# Mutating a nanobody against a bacterial fibronectin type-III protein

The target was a fibronectin type-III domain-containing protein from Acidobacteriota.

Target sequence: MDELTPKQCEAIAQNHAIELRFTKPAGLTLEVWRREGDTTGWELIAATTRQRYVDRPTKPGQYYEYRTRAKKGEAVSDFSPSTVVYGK

Starting nanobody, numbered sequentially along the chain: QVQLQESGGGLVQAGGSLRLSCAASGSTSSIFEYGWYRQAPGKEREQVAGIFDDGDTEYADSVKGRFTISRDNDTVYLQMNSLKPEDTAVYYCAAIDILIPGYGDTFDYWGQGTQVTVSS

Computed backbone of the complex, before any changes:
């Protein structure tokens, strides 16, 4: 379980988009979860095997928070630490 | 608008090499990533390689060590060495334009494809 938990992702604001960068073991799918404010619930926005993901469109000045977890078959890891970024 | 045109496909014997090219034209300044994808008959399209705007690269496990993606301005290359019959597929060039409204890692532009056939 601990060995599958992803590291905190990097989030880079781009023009109307947030670029996420992951560190993950090869062959694993990452679920990408987002919330748009500290009072909203988490939403699954993607499942990906790639090392980067572009969340678009995003709003300038908007609070975004991301976390991930690894998925292997039906098993899922714990969530990564979250990353806060404001849209640009 | 961006147009992508692949070239360099063909028939090659196992163990051989091919180099694919993808010429990108149009408004390319906001391209975040170029990628090569392939689709074999009866299979889903799969990523082969990607090159990001900062020059970093990404490869499918099945091609690591054999294929190399590179870029020179608006031309993207895929050098394919040590080819196997399992590499037989139509190869597509694709691109993500960060300014196009899209969802997730959906590629915005696709070429028409070039056939690669590897004989045993």
């Amino acid at each position: 379980m601990d060995e599958l938990t992803p590291k905190q992702c990097e989030a880079i604001a781009q023009n109307h988009a947030i670029e996420l960068r992951f560190t993950k073991p090869a062959g694993l799918t990452l679920e990408v979860w987002r919330r748009e404010g500290d009072t909203t619930g988490w939403e699954l926005i993607a499942a990906t095997t790639r090392q980067r993901y572009v969340d678009r469109p995003t709003k300038p000045g908007q609070y975004y928070e991301y976390r991930t977890r690894a998925k292997k078959g039906e098993a899922v890891s714990d969530f990564s630490p979250s990353t806060v970024v404001y849209g640009k | 608008q961006v147009q992508l045109q692949e070239s360099g496909g063909g028939l090659v014997q196992a163990g051989g090499s091919l180099r694919l090219s993808c010429a990108a034209s149009g408004s390319t300044s906001s391209i975040f990533e170029y990628g090569w994808y392939r689709q074999a008959p009866g299979k889903e399209r799969e990523q082969v390689a990607g090159i990001f705007d900062d020059g970093d690269t990404e490869y499918a496990d099945s091609v690591k060590g054999r294929f190399t993606i590179s870029r020179d301005n608006d031309t993207v290359y895929l050098q394919m060495n040590s080819l196997k019959p399992e590499d037989t597929a139509v190869y597509y060039c694709a691109a993500i334009d960060i300014l196009i409204p899209g969802y997730g890692d959906t590629f915005d532009y696709w070429g028409q494809g070039t056939q690669v056939t590897v004989s045993s």

All structures and binding effects here were computed, not measured, and may be mistaken.

## Asp108 to Phe

The first trial replaced Asp108 in CDR3, which formed a salt bridge with target Arg56, with Phe. Computationally, the variant bound far less favorably than the parent sequence. It could not be placed reliably on the target, perhaps because a neutral ring cannot replace that charge pair.

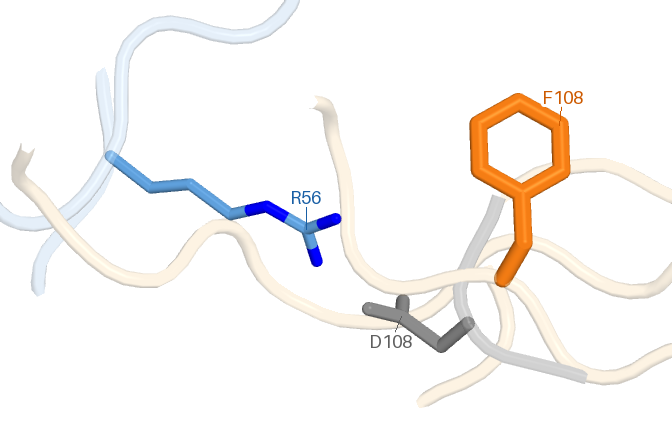
Asp108 to Phe near target Arg56, with the old side chain gray, the new one orange and target residues blue. These views use one predicted model apiece and draw its polar contacts as dashes; the text follows the consensus of the predictions, so the two can differ.

## Leu99 to Arg and Tyr103 to Arg

In CDR3, Leu99 rested against target Asn15, and Tyr103 grazed target Arg56 and Pro57. With both mutated to Arg, predicted binding persisted essentially unchanged. Arg99 found no lasting partner, while Arg103 paired with target Glu43, so gain and loss may have cancelled. Neither mutation was kept.

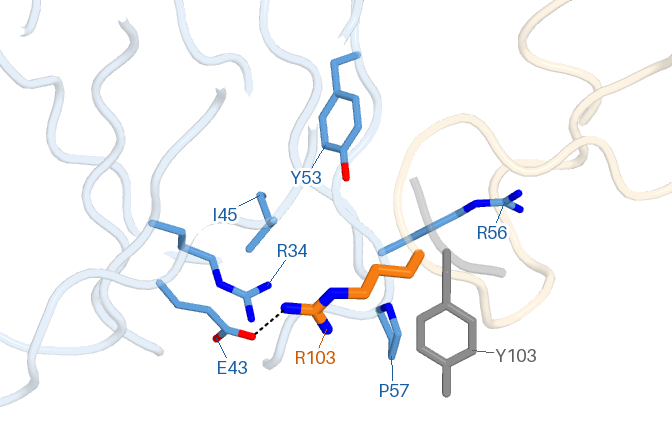
Tyr103 to Arg, with target Glu43, Arg56 and Pro57.

## Phe32 to Pro

Phe32 in CDR1 lay against target Glu19 and Val54. The Pro variant was predicted to be a weaker binder than the parent sequence. Its placement was uncertain; proline probably removed useful aromatic surface and constrained the loop.

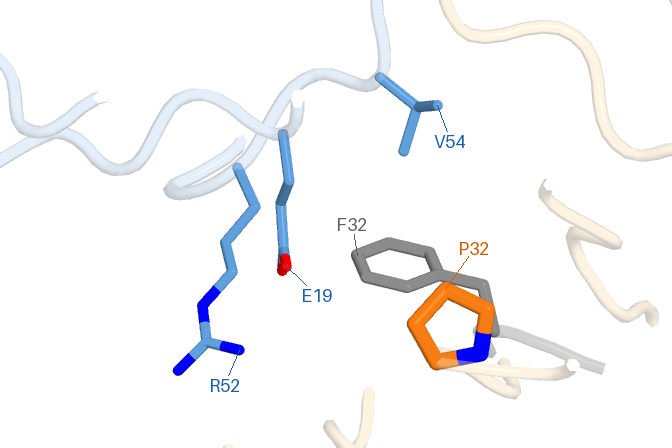
Phe32 to Pro, with target Glu19, Arg52 and Val54.

## Asp97 to Gln

Asp97 in CDR3 made a backbone hydrogen bond with target Arg56. Mutating it to Gln made modelled binding much weaker. No dependable complex emerged, suggesting that the short, acidic side chain mattered beside the arginine.

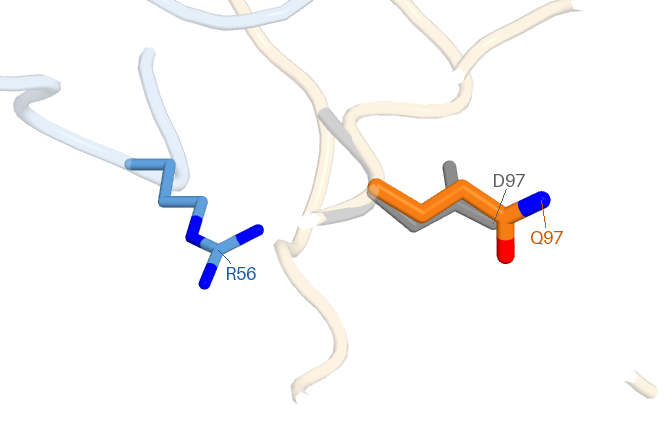
Asp97 to Gln near target Arg56.

## Phe32 to Trp

Phe32, still against target Glu19 and Val54, was next mutated to Trp. This increased the predicted affinity, and the variant became the parent sequence. Trp32 kept both contacts, reached target Arg52 and hydrogen-bonded to Glu19, although binder Thr57 lost its bond to target Gln51. The indole probably helped by offering a broader face and an NH donor.

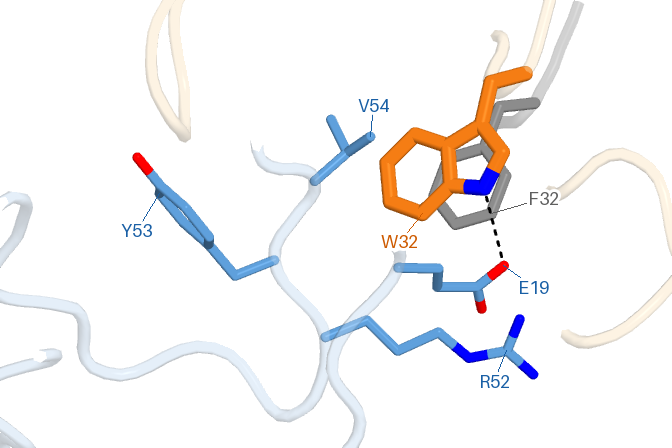
Phe32 to Trp, with target Glu19, Arg52, Tyr53 and Val54.

## Phe52 to Tyr and Gly102 to Ser

Phe52 in CDR2 leaned on target Arg52, and Gly102 in CDR3 only brushed target Arg56. Computationally, the binder carrying Tyr52 and Ser102 bound far more favorably, and both were carried forward.

Tyr52 stayed against target Arg52, while Ser102 settled against target Arg56 and hydrogen-bonded to its backbone. Binder Trp32, Gln47 and Asp105 gained packing; losses included the salt bridge from binder Glu58 to target Arg50. Better anchoring of CDR3 is a plausible explanation, but neither mutation was tested alone.

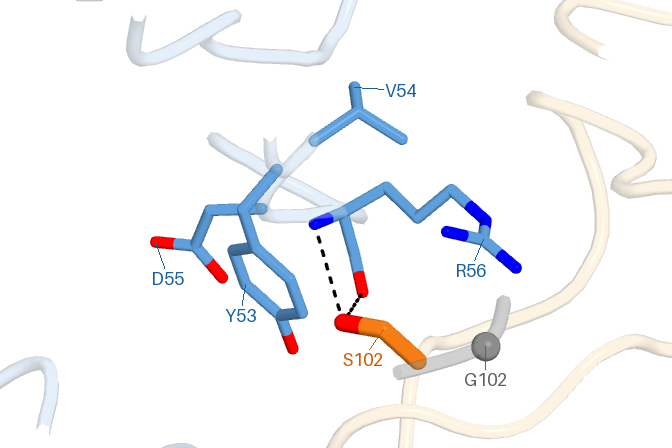
Gly102 to Ser, with target Val54, Asp55 and Arg56.

## Gly104 to Ile

Gly104 in CDR3 made a backbone hydrogen bond with target Tyr53. For the Ile variant, predicted binding deteriorated sharply. Ile104 did contact target Ile45, Ala46 and Ala47, but the bond to Tyr53 was gone. A branched side chain probably kept the loop's main chain from fitting closely.

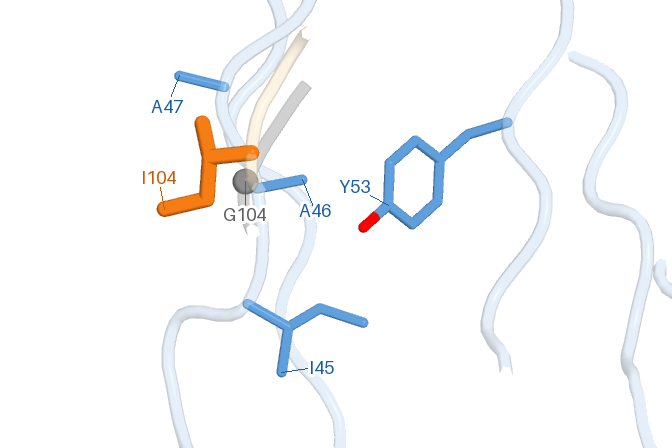
Gly104 to Ile, with target Ile45, Ala46, Ala47 and Tyr53.

## Trp32 to Val and Ser102 to Arg

Trp32 covered target Glu19, Arg52, Tyr53 and Val54, while Ser102 held the backbone of target Arg56. The variant with Val32 and Arg102 was by far the weaker binder in the predictions, and had no well-defined position on the target. Losing the indole, putting a positive charge beside Arg56, or both could have been responsible.

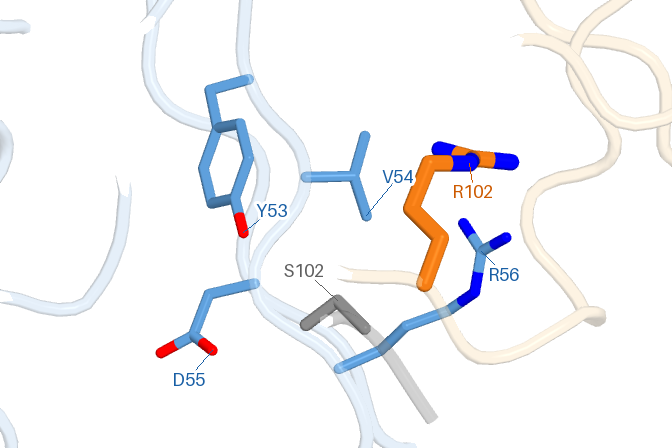
Ser102 to Arg, with target Val54, Asp55 and Arg56.

## Trp32 to Phe

Trp32, with its hydrogen bond to target Glu19, was returned to Phe, with Tyr52 and Ser102 left in place. This made modelled binding weaker. Phe32 still touched target Glu19, Arg52 and Val54, but lacked the hydrogen bond and the contact with target Tyr53. Binder Tyr52 and Ser102 gained hydrogen bonds, apparently too little to replace the indole.

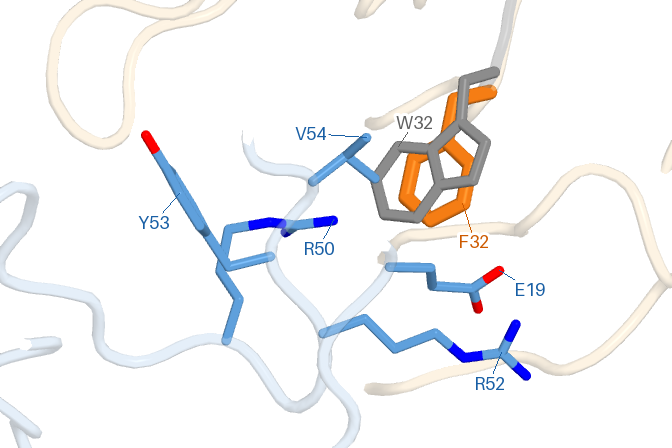
Trp32 to Phe, with target Glu19, Arg52, Tyr53 and Val54.

## Glu58 to Asp

Glu58 in CDR2 lay along target Arg50 and Gln51, hydrogen-bonding to the latter's backbone. Shortening it to Asp decreased the predicted affinity. Asp58 added a hydrogen bond to Gln51 but no longer reached Arg50, so length probably counted for more than the extra bond.

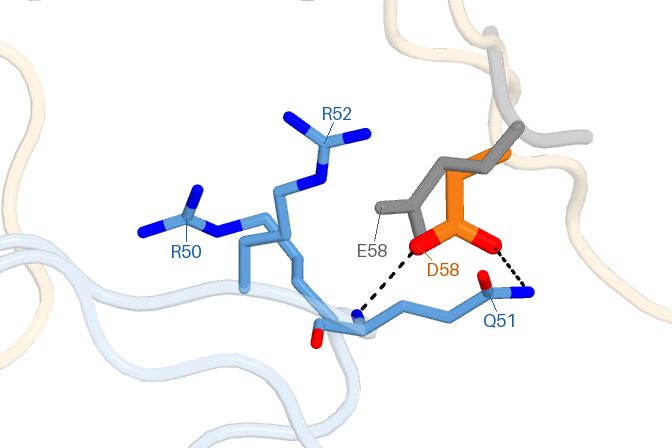
Glu58 to Asp, with target Arg50 and Gln51.

## Asp97 to Gly

Asp97, with its backbone hydrogen bond to target Arg56, was mutated to Gly. Computationally, this binder bound much less favorably than the parent sequence. As with Gln, no reliable arrangement was found. Both keep a backbone, so the aspartate side chain itself probably contributed, through charge or by shaping CDR3.

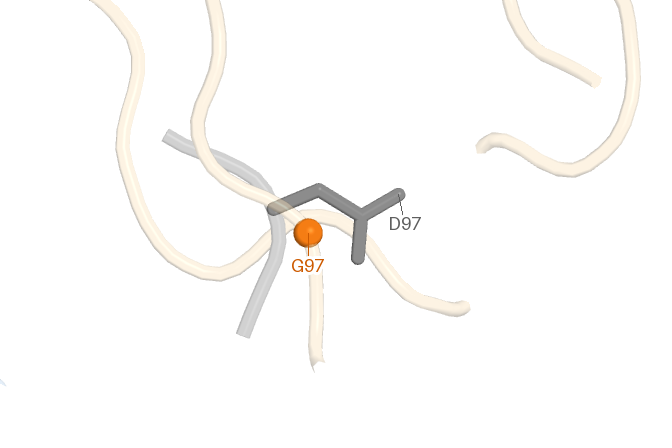
Asp97 to Gly in the binder's CDR3.

## Glu33 to Tyr

Glu33 in CDR1 formed a salt bridge with target Arg50. For the Tyr variant, predicted binding improved, making it the new parent sequence. Tyr33 lay against Arg50, and binder Tyr52 gained a hydrogen bond to the backbone of target Arg52, while binder Gln47 and Phe107 drew away from Arg50. An aromatic face can accommodate arginine's flat, charged group, and may cost less to bury than a carboxylate.

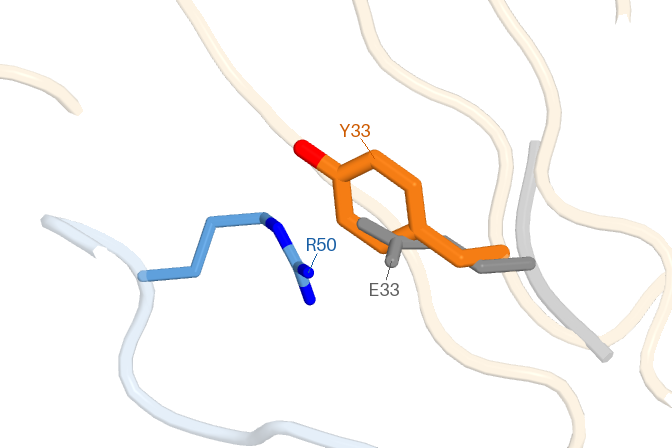
Glu33 to Tyr beside target Arg50.

## Pro101 to Tyr

Pro101 in CDR3 sat against target Pro57. The Tyr variant was predicted to be a much weaker binder. Tyr101 still touched Pro57, but binder Gly104 lost a backbone hydrogen bond with target Ile45, and binder Asp105 left target Tyr53. Proline may have been holding the loop in shape.

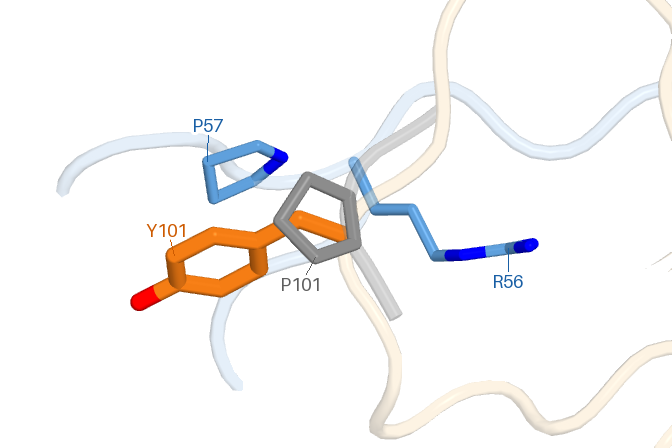
Pro101 to Tyr, with target Arg56 and Pro57.

## Ile100 to Ser

Ile100 in CDR3 made a backbone hydrogen bond with target Arg56. Mutating it to Ser made modelled binding weaker. The bond survived, but neighboring Pro101 came off target Pro57, suggesting that isoleucine's bulk supported the loop.

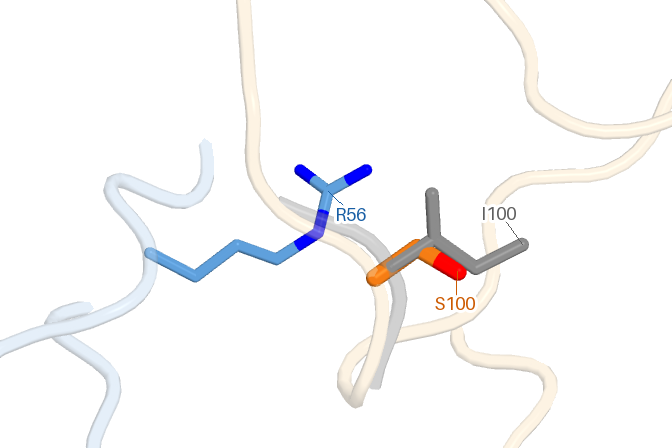
Ile100 to Ser near target Arg56.

## Tyr33 to Asp

Tyr33, lying against target Arg50, was mutated to Asp. The change greatly decreased the predicted affinity. Asp33 formed a salt bridge with Arg50, but amid other rearrangements, binder Trp32 left target Arg52 and Tyr53, and binder Tyr52 lost its backbone bond. As with Glu, charge pairing seemed a poor substitute for the ring.

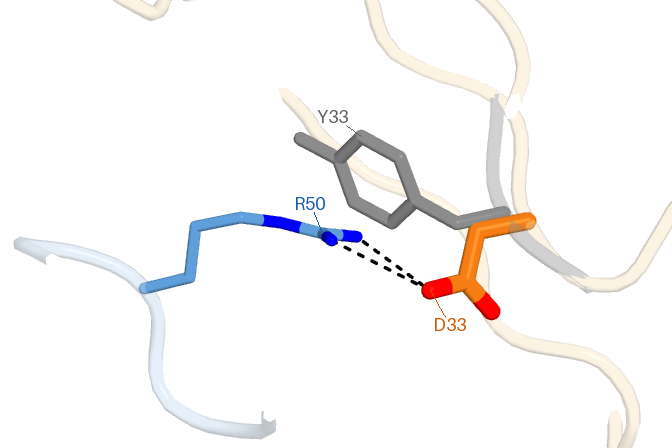
Tyr33 to Asp beside target Arg50.

## Tyr33 to Thr and Tyr59 to Trp

Tyr33 rested on target Arg50, whereas Tyr59 in CDR2 scarcely reached target Ala26. Computationally, the binder carrying Thr33 and Trp59 bound less favorably. Thr33 only skimmed Arg50, although binder Gln47 and Phe107 moved against it, and Trp59 remained peripheral. Losing the ring at 33 fitted the earlier trials, though Trp59 may have contributed.

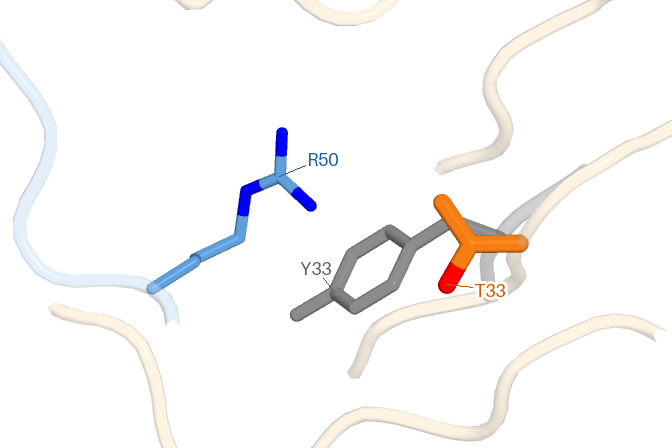
Tyr33 to Thr beside target Arg50.

## Asp108 to Tyr

Asp108 still formed its salt bridge with target Arg56. For the Tyr variant, predicted binding deteriorated severely. As with Phe, the complex was poorly defined, so a hydroxyl on the ring apparently could not stand in for the charge.

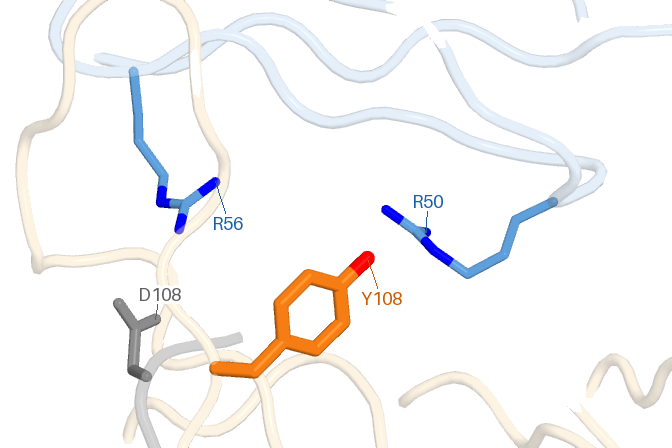
Asp108 to Tyr, with target Arg50 and Arg56.

## Ile96 to Glu

Ile96 in CDR3 lightly touched target Arg50, Val54 and Arg56. The Glu variant was the weaker binder in the predictions. Glu96 paired with Arg50, and binder Ser102 and Asp105 gained hydrogen bonds, but binder Trp32 lost its bond to target Glu19 and its contact with target Tyr53. A charge in this sheltered position may have unsettled the tryptophan.

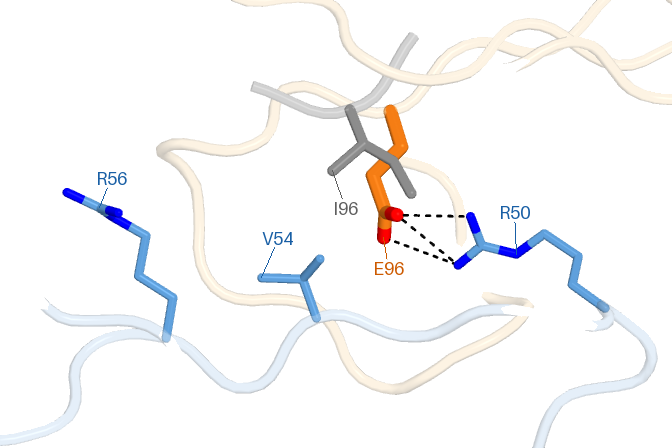
Ile96 to Glu, with target Arg50, Val54 and Arg56.

## Phe107 to His

Phe107 in CDR3 made only glancing contact with target Arg50. Mutating it to His made no real difference to modelled binding, and the parent sequence was retained. His107 was equally marginal, which probably explained the tolerance. Binder Gly104 lost its backbone bond with target Ile45 at no evident cost.

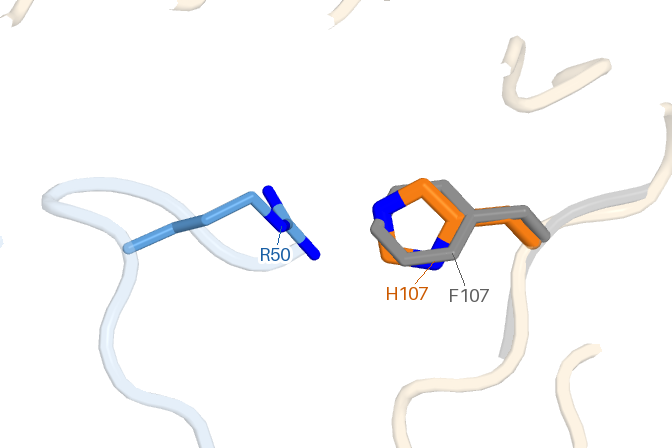
Phe107 to His near target Arg50.

## The final design and what the predictions favor

The best design carried Phe32 to Trp, Glu33 to Tyr, Phe52 to Tyr and Gly102 to Ser. It was predicted to bind far better than the starting nanobody, with a confidently modelled interface.

Final sequence: QVQLQESGGGLVQAGGSLRLSCAASGSTSSIWYYGWYRQAPGKEREQVAGIYDDGDTEYADSVKGRFTISRDNDTVYLQMNSLKPEDTAVYYCAAIDILIPSYGDTFDYWGQGTQVTVSS

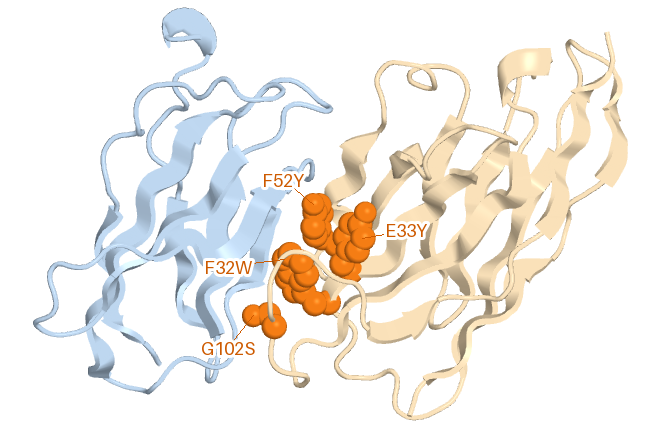
The final complex, with the target pale blue, the binder pale orange and the mutated side chains as orange spheres.

The predictions favor aromatic residues over the target's Arg50 to Val54 stretch: Trp at binder position 32, which also hydrogen-bonds to target Glu19, and Tyr at 33 against target Arg50. Tyr52 against target Arg52 and Ser102 on the backbone of target Arg56 are favored as a pair.

Near target Arg56, they favor Asp at binder positions 97 and 108, and at 58 a Glu long enough to reach target Arg50. Binder Asp54, Asp56 and Asp105 also paired with target arginines, but were never varied. CDR3 appears to need Ile100, Pro101 and Gly104 for its shape, while positions 99, 103 and 107 tolerated the mutations tried.

The predictions argue against bulk at 104, replacing Asp97 or Asp108, and acids at 33 or 96, where a salt bridge to target Arg50 was worth less than the uncharged residue in the same place.